Researcher: The target is bacterial L-rhamnose mutarotase: MKQAFVMQLKPGCEAQYRQRHDEIWPDLVVLLKDYGIADYHIYLQPQTLQLFAHCSVPDNFDGAALKQEAVMQRWWHSMSPLMATLPGSHEPLSIPLQPMFCLE

The starting antibody Fv, numbered sequentially along its heavy (H:) and light (L:) chains, is: VH: EVQLVESGGGLVRPGRSLRLSCTVSGFTFSDHEMSWVRQAPGKGLEWISFIQSKIYGETKEYAASVKGRFTISRDDSKNIAYLQMNSLKTEDTAVYYCTRYEYILGGAEYYTVEEVWGQGTTVTVSS VL: DIQMTQSPSSLSASVGDRVTITCRTSQDIGTDLAWYQQKPGKAPKLLIFDASILATGVPSRFSGSGSGTVFTLTISSLQPEDFAAYYCQQIYSPTLTFGQGTRLEIK

Predicted complex (target, then binder):
């Protein structure tokens, strides 16, 4: 099952955002893979600083449980100075994208 | 075109209950959080409660002044957020607002934020 | 809960003055702070989010600065329509607390 969403990077945070992902925590990688997340790609639009992402998740994906994991929470807390988050949360603001076409 | 409309306010005696509604239109409510904020006559703003969207776990938070007495909920199929207020006290007398952020992504290297407020509904708790 | 303390509580100023309002927080909140304006009988209006970013339609005479535990709202040249109450709000923790407010009155 495909998921796609858009997030917002803050001005001047491009290099640090990239570096943090180049140095992604091994425990976070294990956690994401344990939840079945695959083909996870994030693209930057450099003029608007929007971050476009998509991934594949299993049909039984428990996103709510993943969001409660301590490693996930710590990663979001560390990333939150670089990007827009919801009020009262360190989770990145993520706007779901509507699928419009799939070429098989 | 985005609107938040509070309803359900009124005069009520201490110890009674009242349910406020926040009816939303002009956006996809199921993707958004919702807050309740109140203002007692002549006083400042007090944040009361917060409910997250289902996507972010539908977590609920309450100010200490109302915790255990107020319950926030949402019905995404009807585009309504609720605030159930039990065991009302005279200190709960206020105008109650619902509010939420709207994020506008993209543009000249920046994003912007607009917060939308309803016009408020008045709750008066007195003998 | 994160305590939010505004200073001054009340301020008198003249049209054209430069006005600064301070918000102090009981813990480090990074830049997760918003500023609001409220006129009598009306709902609050967002002025500044994330400490320094102007909300849509807010005049450029308003600016915000600060990070950590001390934040300022500045009006560079006060206009007649700016006489109102001003509130800070932390948006760092889930309990989205407001400051007690600053009342800006005409001198």
């Amino acid at each position: 099952m495909k998921q796609a969403f858009v997030m917002q990077l803050k001005p001047g945070c491009e290099a640090q955002y990239r570096q943090r992902h180049d140095e992604i925590w091994p425990d976070l990688v294990v956690l994401l893979k344990d939840y079945g997340i695959a083909d996870y790609h994030i693209y930057l639009q450099p003029q608007t600083l929007q971050l476009f992402a998509h991934c594949s998740v299993p049909d039984n994906f428990d996103g709510a449980a993943l969001k409660q994991e301590a490693v996930m929470q710590r990663w979001w807390h560390s990333m939150s100075p670089l990007m827009a988050t919801l009020p009262g949360s360190h989770e990145p603001l993520s706007i779901p994208l509507q699928p419009m076409f799939c070429l098989e | 075109e985005v609107q938040l409309v509070e309803s359900g306010g009124g005069l009520v005696r201490p110890g009674r209950s009242l349910r406020l509604s926040c009816t939303v239109s002009g956006f996809t409510f199921s993707d958004h959080e919702m807050s309740w904020v109140r203002q007692a006559p002549g006083k400042g703003l007090e944040w009361i409660s917060f409910i997250q969207s289902k996507i972010y776990g539908e977590t609920k938070e309450y100010a200490a002044s109302v915790k255990g007495r107020f319950t926030i909920s949402r019905d995404d199929s009807k585009n309504i957020a609720y605030l159930q207020m039990n065991s009302l006290k005279t200190e709960d007398t206020a105008v109650y607002y619902c509010t939420r952020y709207e994020y506008i992504l993209g543009g000249a290297e920046y994003y912007t934020v607009e917060e939308v407020w309803g016009q408020g509904t008045t709750v008066t708790v007195s003998s | 809960d994160i305590q939010m303390t505004q200073s001054p509580s009340s301020l008198s100023a003249s049209v054209g003055d430069r006005v600064t309002i301070t918000c102090r927080t009981s813990q480090d909140i990074g830049t997760d702070l918003a500023w609001y304006q409220q006129k009598p009988g009306k709902a609050p209006k967002l002025l500044i989010f994330d400490a320094s970013i102007l909300a849509t339609g807010v005049p450029s005479r308003f600016s915000g600065s600060g990070s950590g535990t001390v934040f300022t709202l500045t009006i560079s040249s006060l206009q007649p329509e700016d006489f109102a109450a001003y509130y800070c709000q932390q948006i760092y923790s889930p309990t989205l607390t407001f400051g007690q407010g600053t009342r800006l009155e005409i001198k």

Modeller: All structures and binding effects here are computed predictions, not experimental findings.

Researcher: What does the first step, H:Y110L/L:I91S/L:L96F, do to the two CDR3 loops?

Modeller: It is predicted to be damaging. Neither the start nor the variant has a reliable placement on the target, so contacts cannot say why.

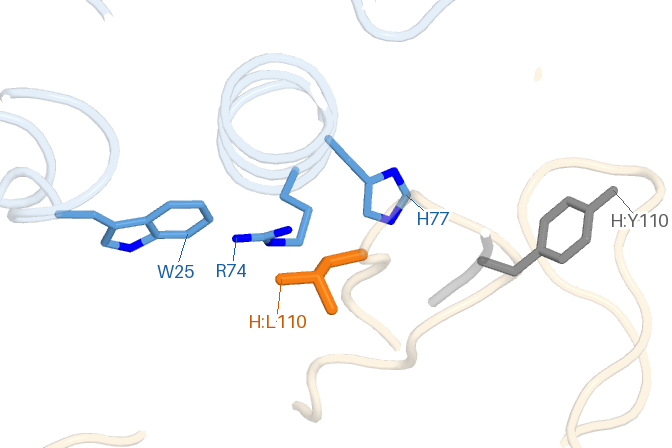
H:Y110L near target W25, R74 and H77, with the old binder overlaid on the new pose (old side chain gray, new orange, target blue). Throughout, dashed lines are the polar contacts of just the one model drawn; the discussion ignores those that don't recur across predictions.

Researcher: And H:G107R, in CDR-H3?

Modeller: That is a poorer predicted binder than the start. Arginine adds bulk and charge at a flexible glycine, but the docking remains too uncertain to interpret.

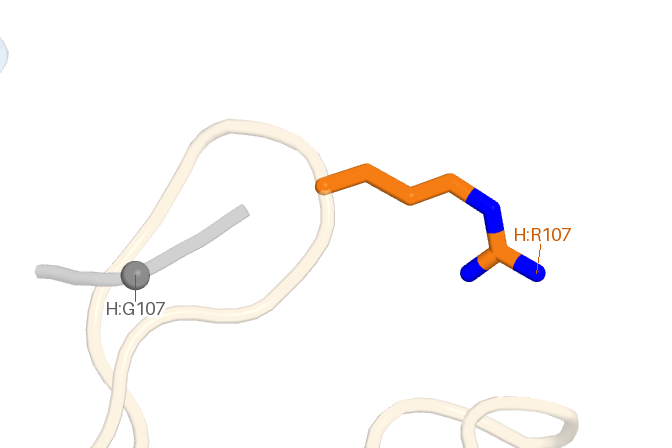
H:G107R, with the old binder overlaid on the new pose and no target residue close enough to draw.

Researcher: What about H:D31Y/H:Y103R/H:G106H, across CDR-H1 and CDR-H3?

Modeller: It is predicted to bind worse, again without a dependable pose.

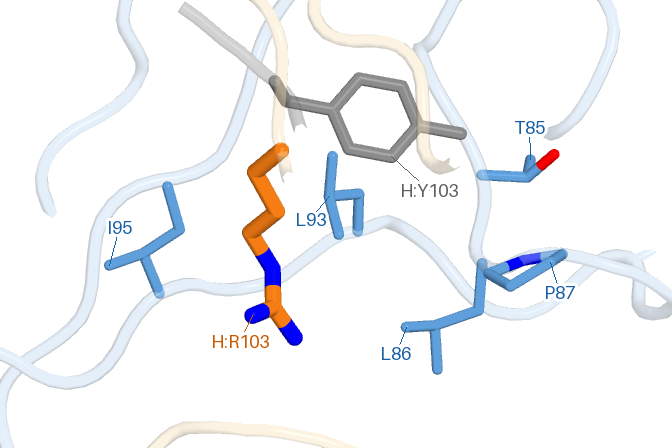
H:Y103R with target T85, L86, P87 and L93.

Researcher: Next is H:L105F/H:Y111E/L:D50R, in CDR-H3 and CDR-L2.

Modeller: The set is predicted to be harmful, and no trustworthy interface emerges to explain it. The start remains the incumbent.

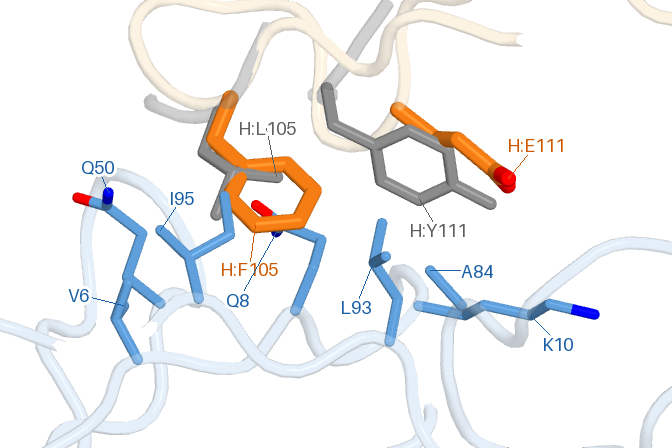
H:L105F/H:Y111E with target V6, Q8, K10 and A84.

Researcher: How does H:E33L/L:G30Y/L:Y92W fare?

Modeller: It is a far better predicted binder and becomes the incumbent. A defined pose now appears. L:Y30 in CDR-L1 rests on the target's P81, L:W92 in CDR-L3 covers its H77, P81 and H90, and H:L33 in CDR-H1 grazes its P87. Broad aromatic faces suit proline and histidine rings, which may anchor the complex, though no single edit can take the credit.

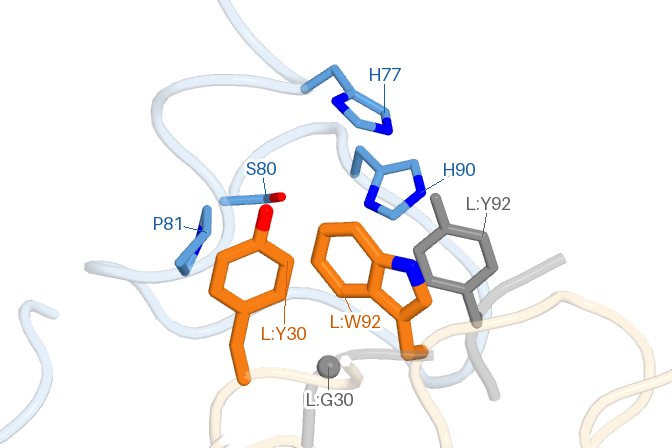
L:Y92W/L:G30Y with target H77, S80, P81 and H90.

Researcher: From there, what does H:Y56H do in CDR-H2?

Modeller: It is predicted to be neutral, so the incumbent stays. Tyrosine lies against the target's L86 and E91, while the smaller histidine keeps only L86. L:W92 also slips off the target's P81. Retaining a ring against the leucine may be enough.

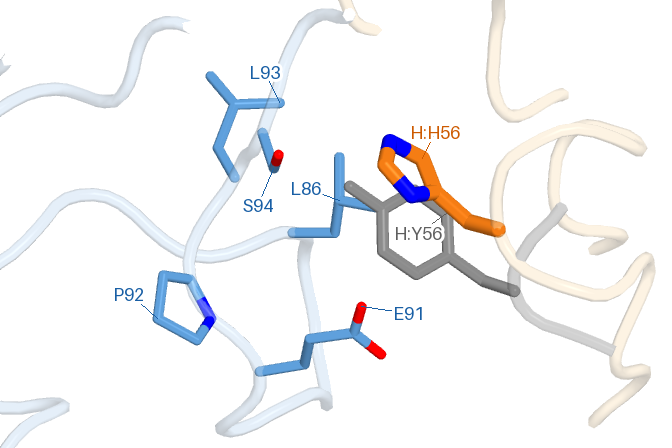
H:Y56H with target L86, E91 and L93.

Researcher: And removing a hydroxyl in CDR-H3, with H:Y103F?

Modeller: That is predicted to be tolerated, without displacing the incumbent. The ring still meets the target's A84 and L93, and gains Q8, but loses contact with T85, including a hydrogen bond to its backbone. H:Y101 picks up the target's L86. The ring apparently matters more than the hydroxyl.

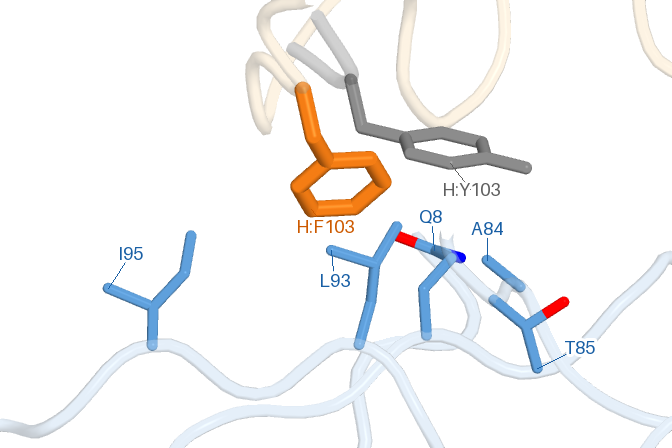
H:Y103F with target Q8, A84, T85 and L93.

Researcher: What happens with H:Y101F/H:Y103H/L:D50G?

Modeller: It is predicted to bind far worse, and the pose becomes unreliable. In the incumbent, H:Y101 sits on the target's P87, H:Y103 on its A84, T85 and L93, and L:D50 forms a salt bridge with its K10. Losing that charge pair or putting a more polar ring on the nonpolar patch could each contribute.

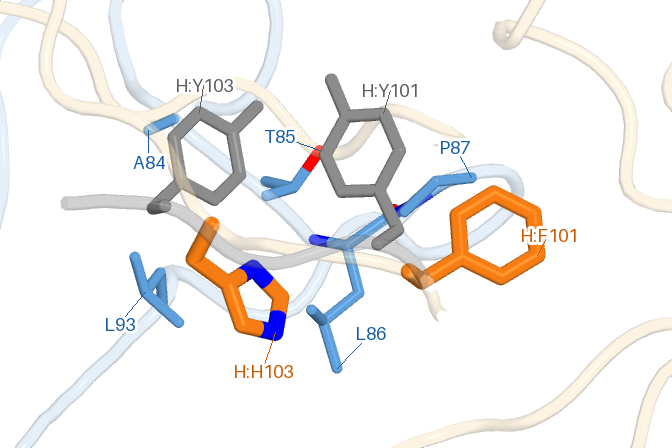
H:Y103H/H:Y101F overlaid on the earlier pose, with target A84, T85, P87 and L93.

Researcher: What about L:D32R alone, in CDR-L1?

Modeller: The predicted effect is severely deleterious. L:D32 also forms a salt bridge with the target's K10, and with arginine the binder no longer docks convincingly. Replacing an attraction with a like charge probably leaves that lysine poorly compensated in this design.

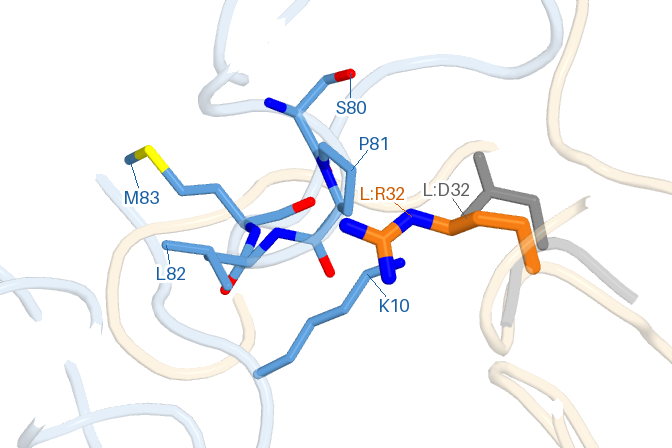
L:D32R overlaid on the earlier pose, with target K10, S80 and M83.

Researcher: And L:I91S, this time by itself?

Modeller: It is predicted to be advantageous and gives the new incumbent. Like isoleucine, serine touches the target's P87 and makes a backbone-to-backbone hydrogen bond with its G88. Elsewhere, L:I53 loses the target's P11. These contacts don't explain the gain, although a smaller side chain may fit more easily.

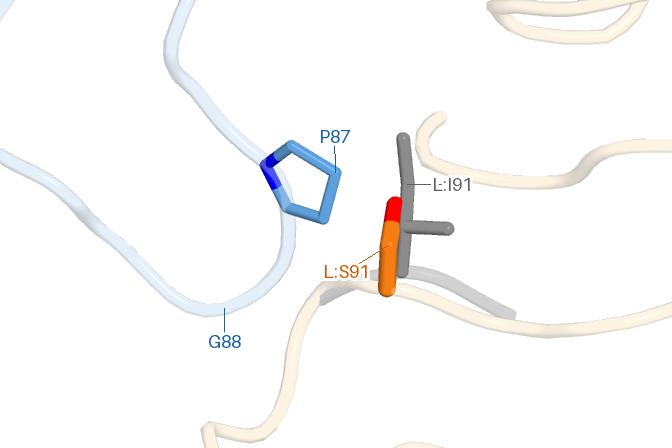
L:I91S with target P87 and G88.

Researcher: The next step is H:Y56K/H:E109L/L:D50E.

Modeller: A much poorer predicted binder results, with no settled pose. H:Y56 had packed against the target's L86 and E91 and hydrogen-bonded to its S94 backbone, while H:E109 only brushed its T48. Lysine lacks the flat ring, and glutamate at L:50 keeps the charge but may be too long for the bridge to the target's K10. The effects cannot be separated.

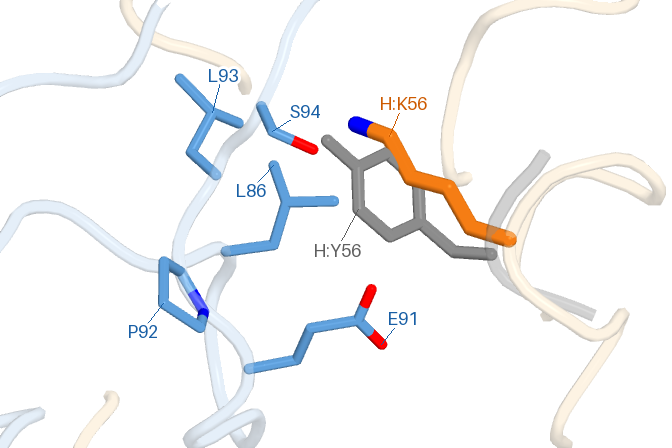
H:Y56K overlaid on the earlier pose, with target L86, E91 and S94.

Researcher: What comes of H:L33E/L:S91Y/L:W92Y?

Modeller: Together they are predicted to be very harmful. L:Y92 hydrogen-bonds to the target's H77 and keeps H90, but gives up P81. L:Y91 preserves the serine's contacts, H:E33 brings a charge to the edge of the target's nonpolar L86 and P87, and H:Y103 loses its hold on A84. Thinner packing and an ill-placed charge are plausible causes.

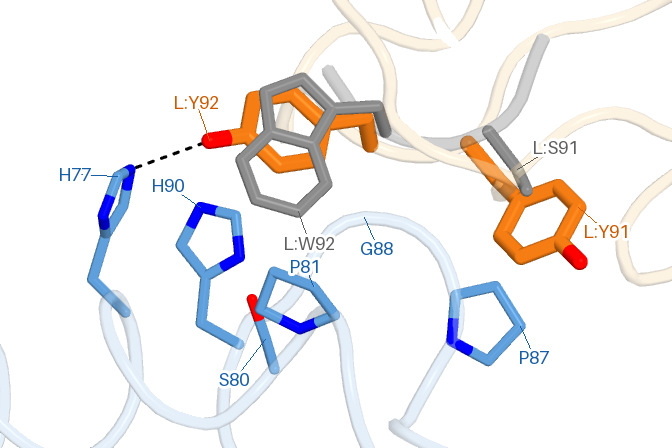
L:W92Y/L:S91Y with target H77, P81, P87, G88 and H90.

Researcher: And H:Y103F/H:A108S/H:E109K, all in CDR-H3?

Modeller: They are predicted to be harmless, with no real gain, so the incumbent holds. H:F103 again keeps the target's A84 and L93 and adds Q8. H:108 makes no lasting contact as either residue, and H:K109 loses only a glancing touch on the target's T48, which may be why reversing its charge matters little.

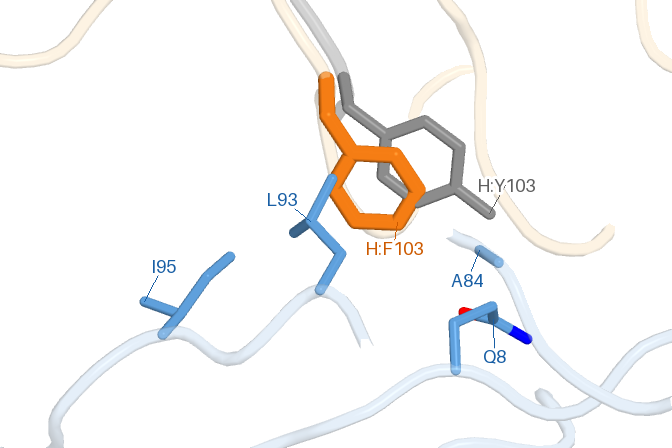
H:Y103F with target Q8, A84 and L93.

Researcher: How about H:Y56D/H:A108H/L:T31W?

Modeller: This variant is predicted to bind much worse and has no credible pose. Aspartate removes the H:Y56 ring and would put a negative charge near the target's E91. Tryptophan removes the hydrogen bond from L:T31 to the target's K10. H:A108 had no stable contact to lose, though histidine adds bulk.

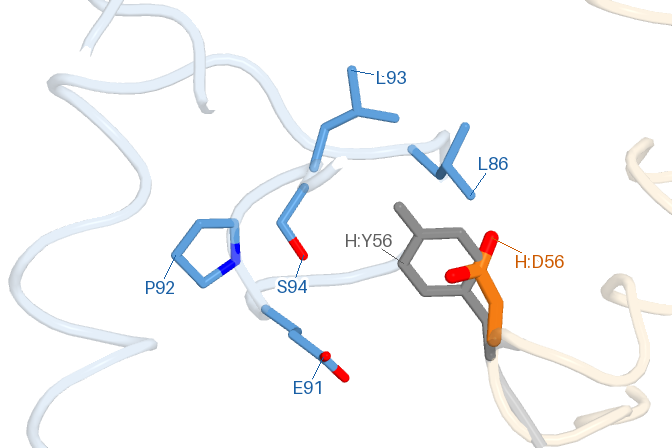
H:Y56D overlaid on the earlier pose, with target L86, E91 and S94.

Researcher: What does L:P94S do in CDR-L3?

Modeller: It is predicted to be neutral and is not kept. Proline and serine alike only skim the target's G88, so little seems at stake.

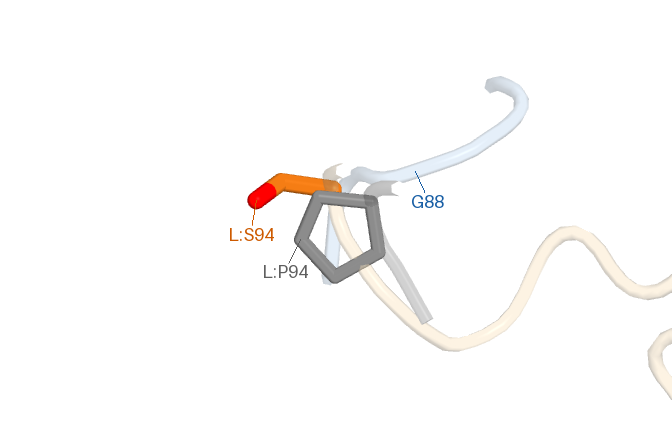
L:P94S with target G88.

Researcher: And H:E102Q/L:W92Y/L:P94D?

Modeller: That combination is predicted to be deleterious. H:102 stays clear of the target and L:94 stays marginal, while L:Y92 again trades packing on the target's P81 for a hydrogen bond to its H77. The repeat suggests that tryptophan's larger surface is worth more, though this edit is never isolated.

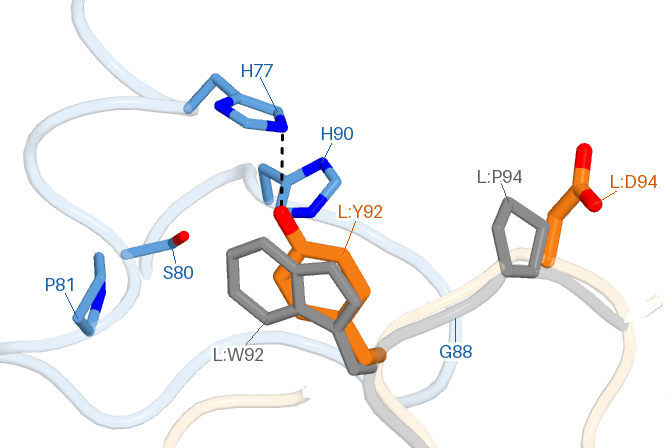
L:W92Y/L:P94D with target H77, P81, G88 and H90.

Researcher: What if CDR-H3 takes aliphatic residues, with H:Y101L/H:Y103L/H:Y110V?

Modeller: That is predicted to be highly damaging, and the docking turns uncertain. H:Y101 had covered the target's L86 and P87, H:Y103 its A84 and L93, and H:Y110 its P11 and L49. The replacements are hydrophobic but probably lack the reach and flat faces to fill those spaces.

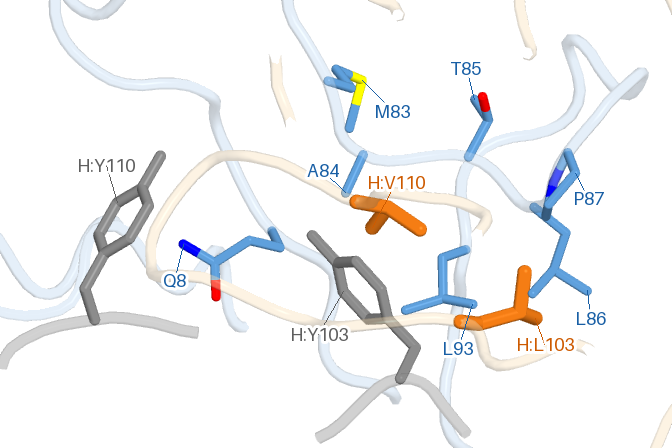
H:Y110V/H:Y103L overlaid on the earlier pose, with target Q8, A84, L86 and L93.

Researcher: What about H:Y103F/L:T31D/L:D32R?

Modeller: It is predicted to bind far better and becomes the incumbent. H:F103 keeps the target's A84 and L93. L:D31 turns threonine's hydrogen bond to the target's K10 into a salt bridge, and H:Y111 gains a hydrogen bond to that lysine. L:R32 gives up its predecessor's bridge and sits near K10's like charge, but hydrogen-bonds to the target's T85 and the backbone of S80 and M83. L:D32R alone was predicted to be very damaging, so the neighbouring aspartate plausibly takes over the lysine and lets arginine contribute. The background also differs at H:103 and L:91, so that remains an inference.

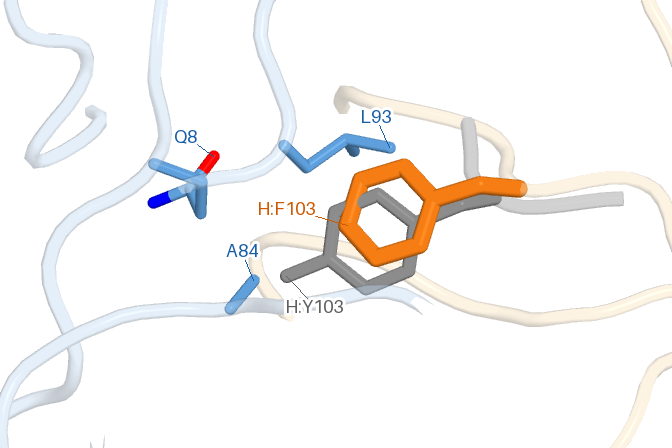
H:Y103F with target Q8, A84 and L93.

Researcher: Which design comes out best overall?

Modeller: That last one, a far better predicted binder than the start, with a confidently modelled interface. It carries H:E33L/H:Y103F/L:G30Y/L:T31D/L:D32R/L:I91S/L:Y92W: VH: EVQLVESGGGLVRPGRSLRLSCTVSGFTFSDHLMSWVRQAPGKGLEWISFIQSKIYGETKEYAASVKGRFTISRDDSKNIAYLQMNSLKTEDTAVYYCTRYEFILGGAEYYTVEEVWGQGTTVTVSS VL: DIQMTQSPSSLSASVGDRVTITCRTSQDIYDRLAWYQQKPGKAPKLLIFDASILATGVPSRFSGSGSGTVFTLTISSLQPEDFAAYYCQQSWSPTLTFGQGTRLEIK

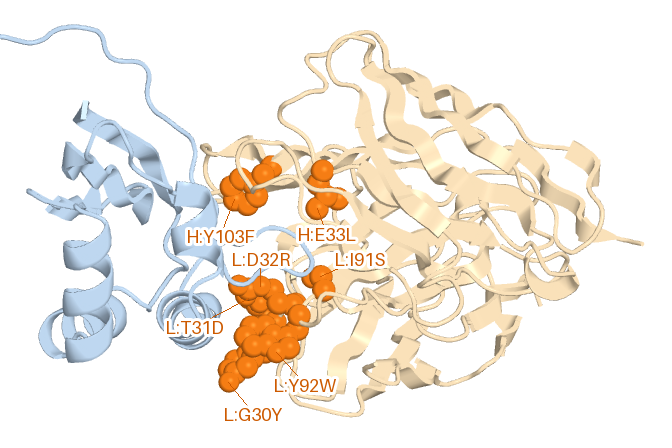
The final complex, with the target pale blue, the binder pale orange and side chains that differ from the start as orange spheres.

Researcher: So what does this target want from a binder?

Modeller: The predictions favor aromatic cover over its nonpolar surfaces: L:W92 and L:Y30 around target P81, H:Y56 and H:Y101 around L86 and P87, phenylalanine or tyrosine at H:103 on A84 and L93, and H:Y110 on P11 and L49. H:L105 adds packing on the target's V6, Q8 and I95. Beside its P87, they favor leucine at H:33 and a small serine at L:91.

For the target's K10, they favor aspartates at L:31 and L:50, with arginine at L:32 reaching the target backbone. H:108, H:109 and L:94 look more permissive. The things to avoid appear to be arginine at L:32 without a neighbouring acid, a charged residue at H:56, and smaller side chains in place of L:W92 or the CDR-H3 rings, though most of that evidence comes from combined edits.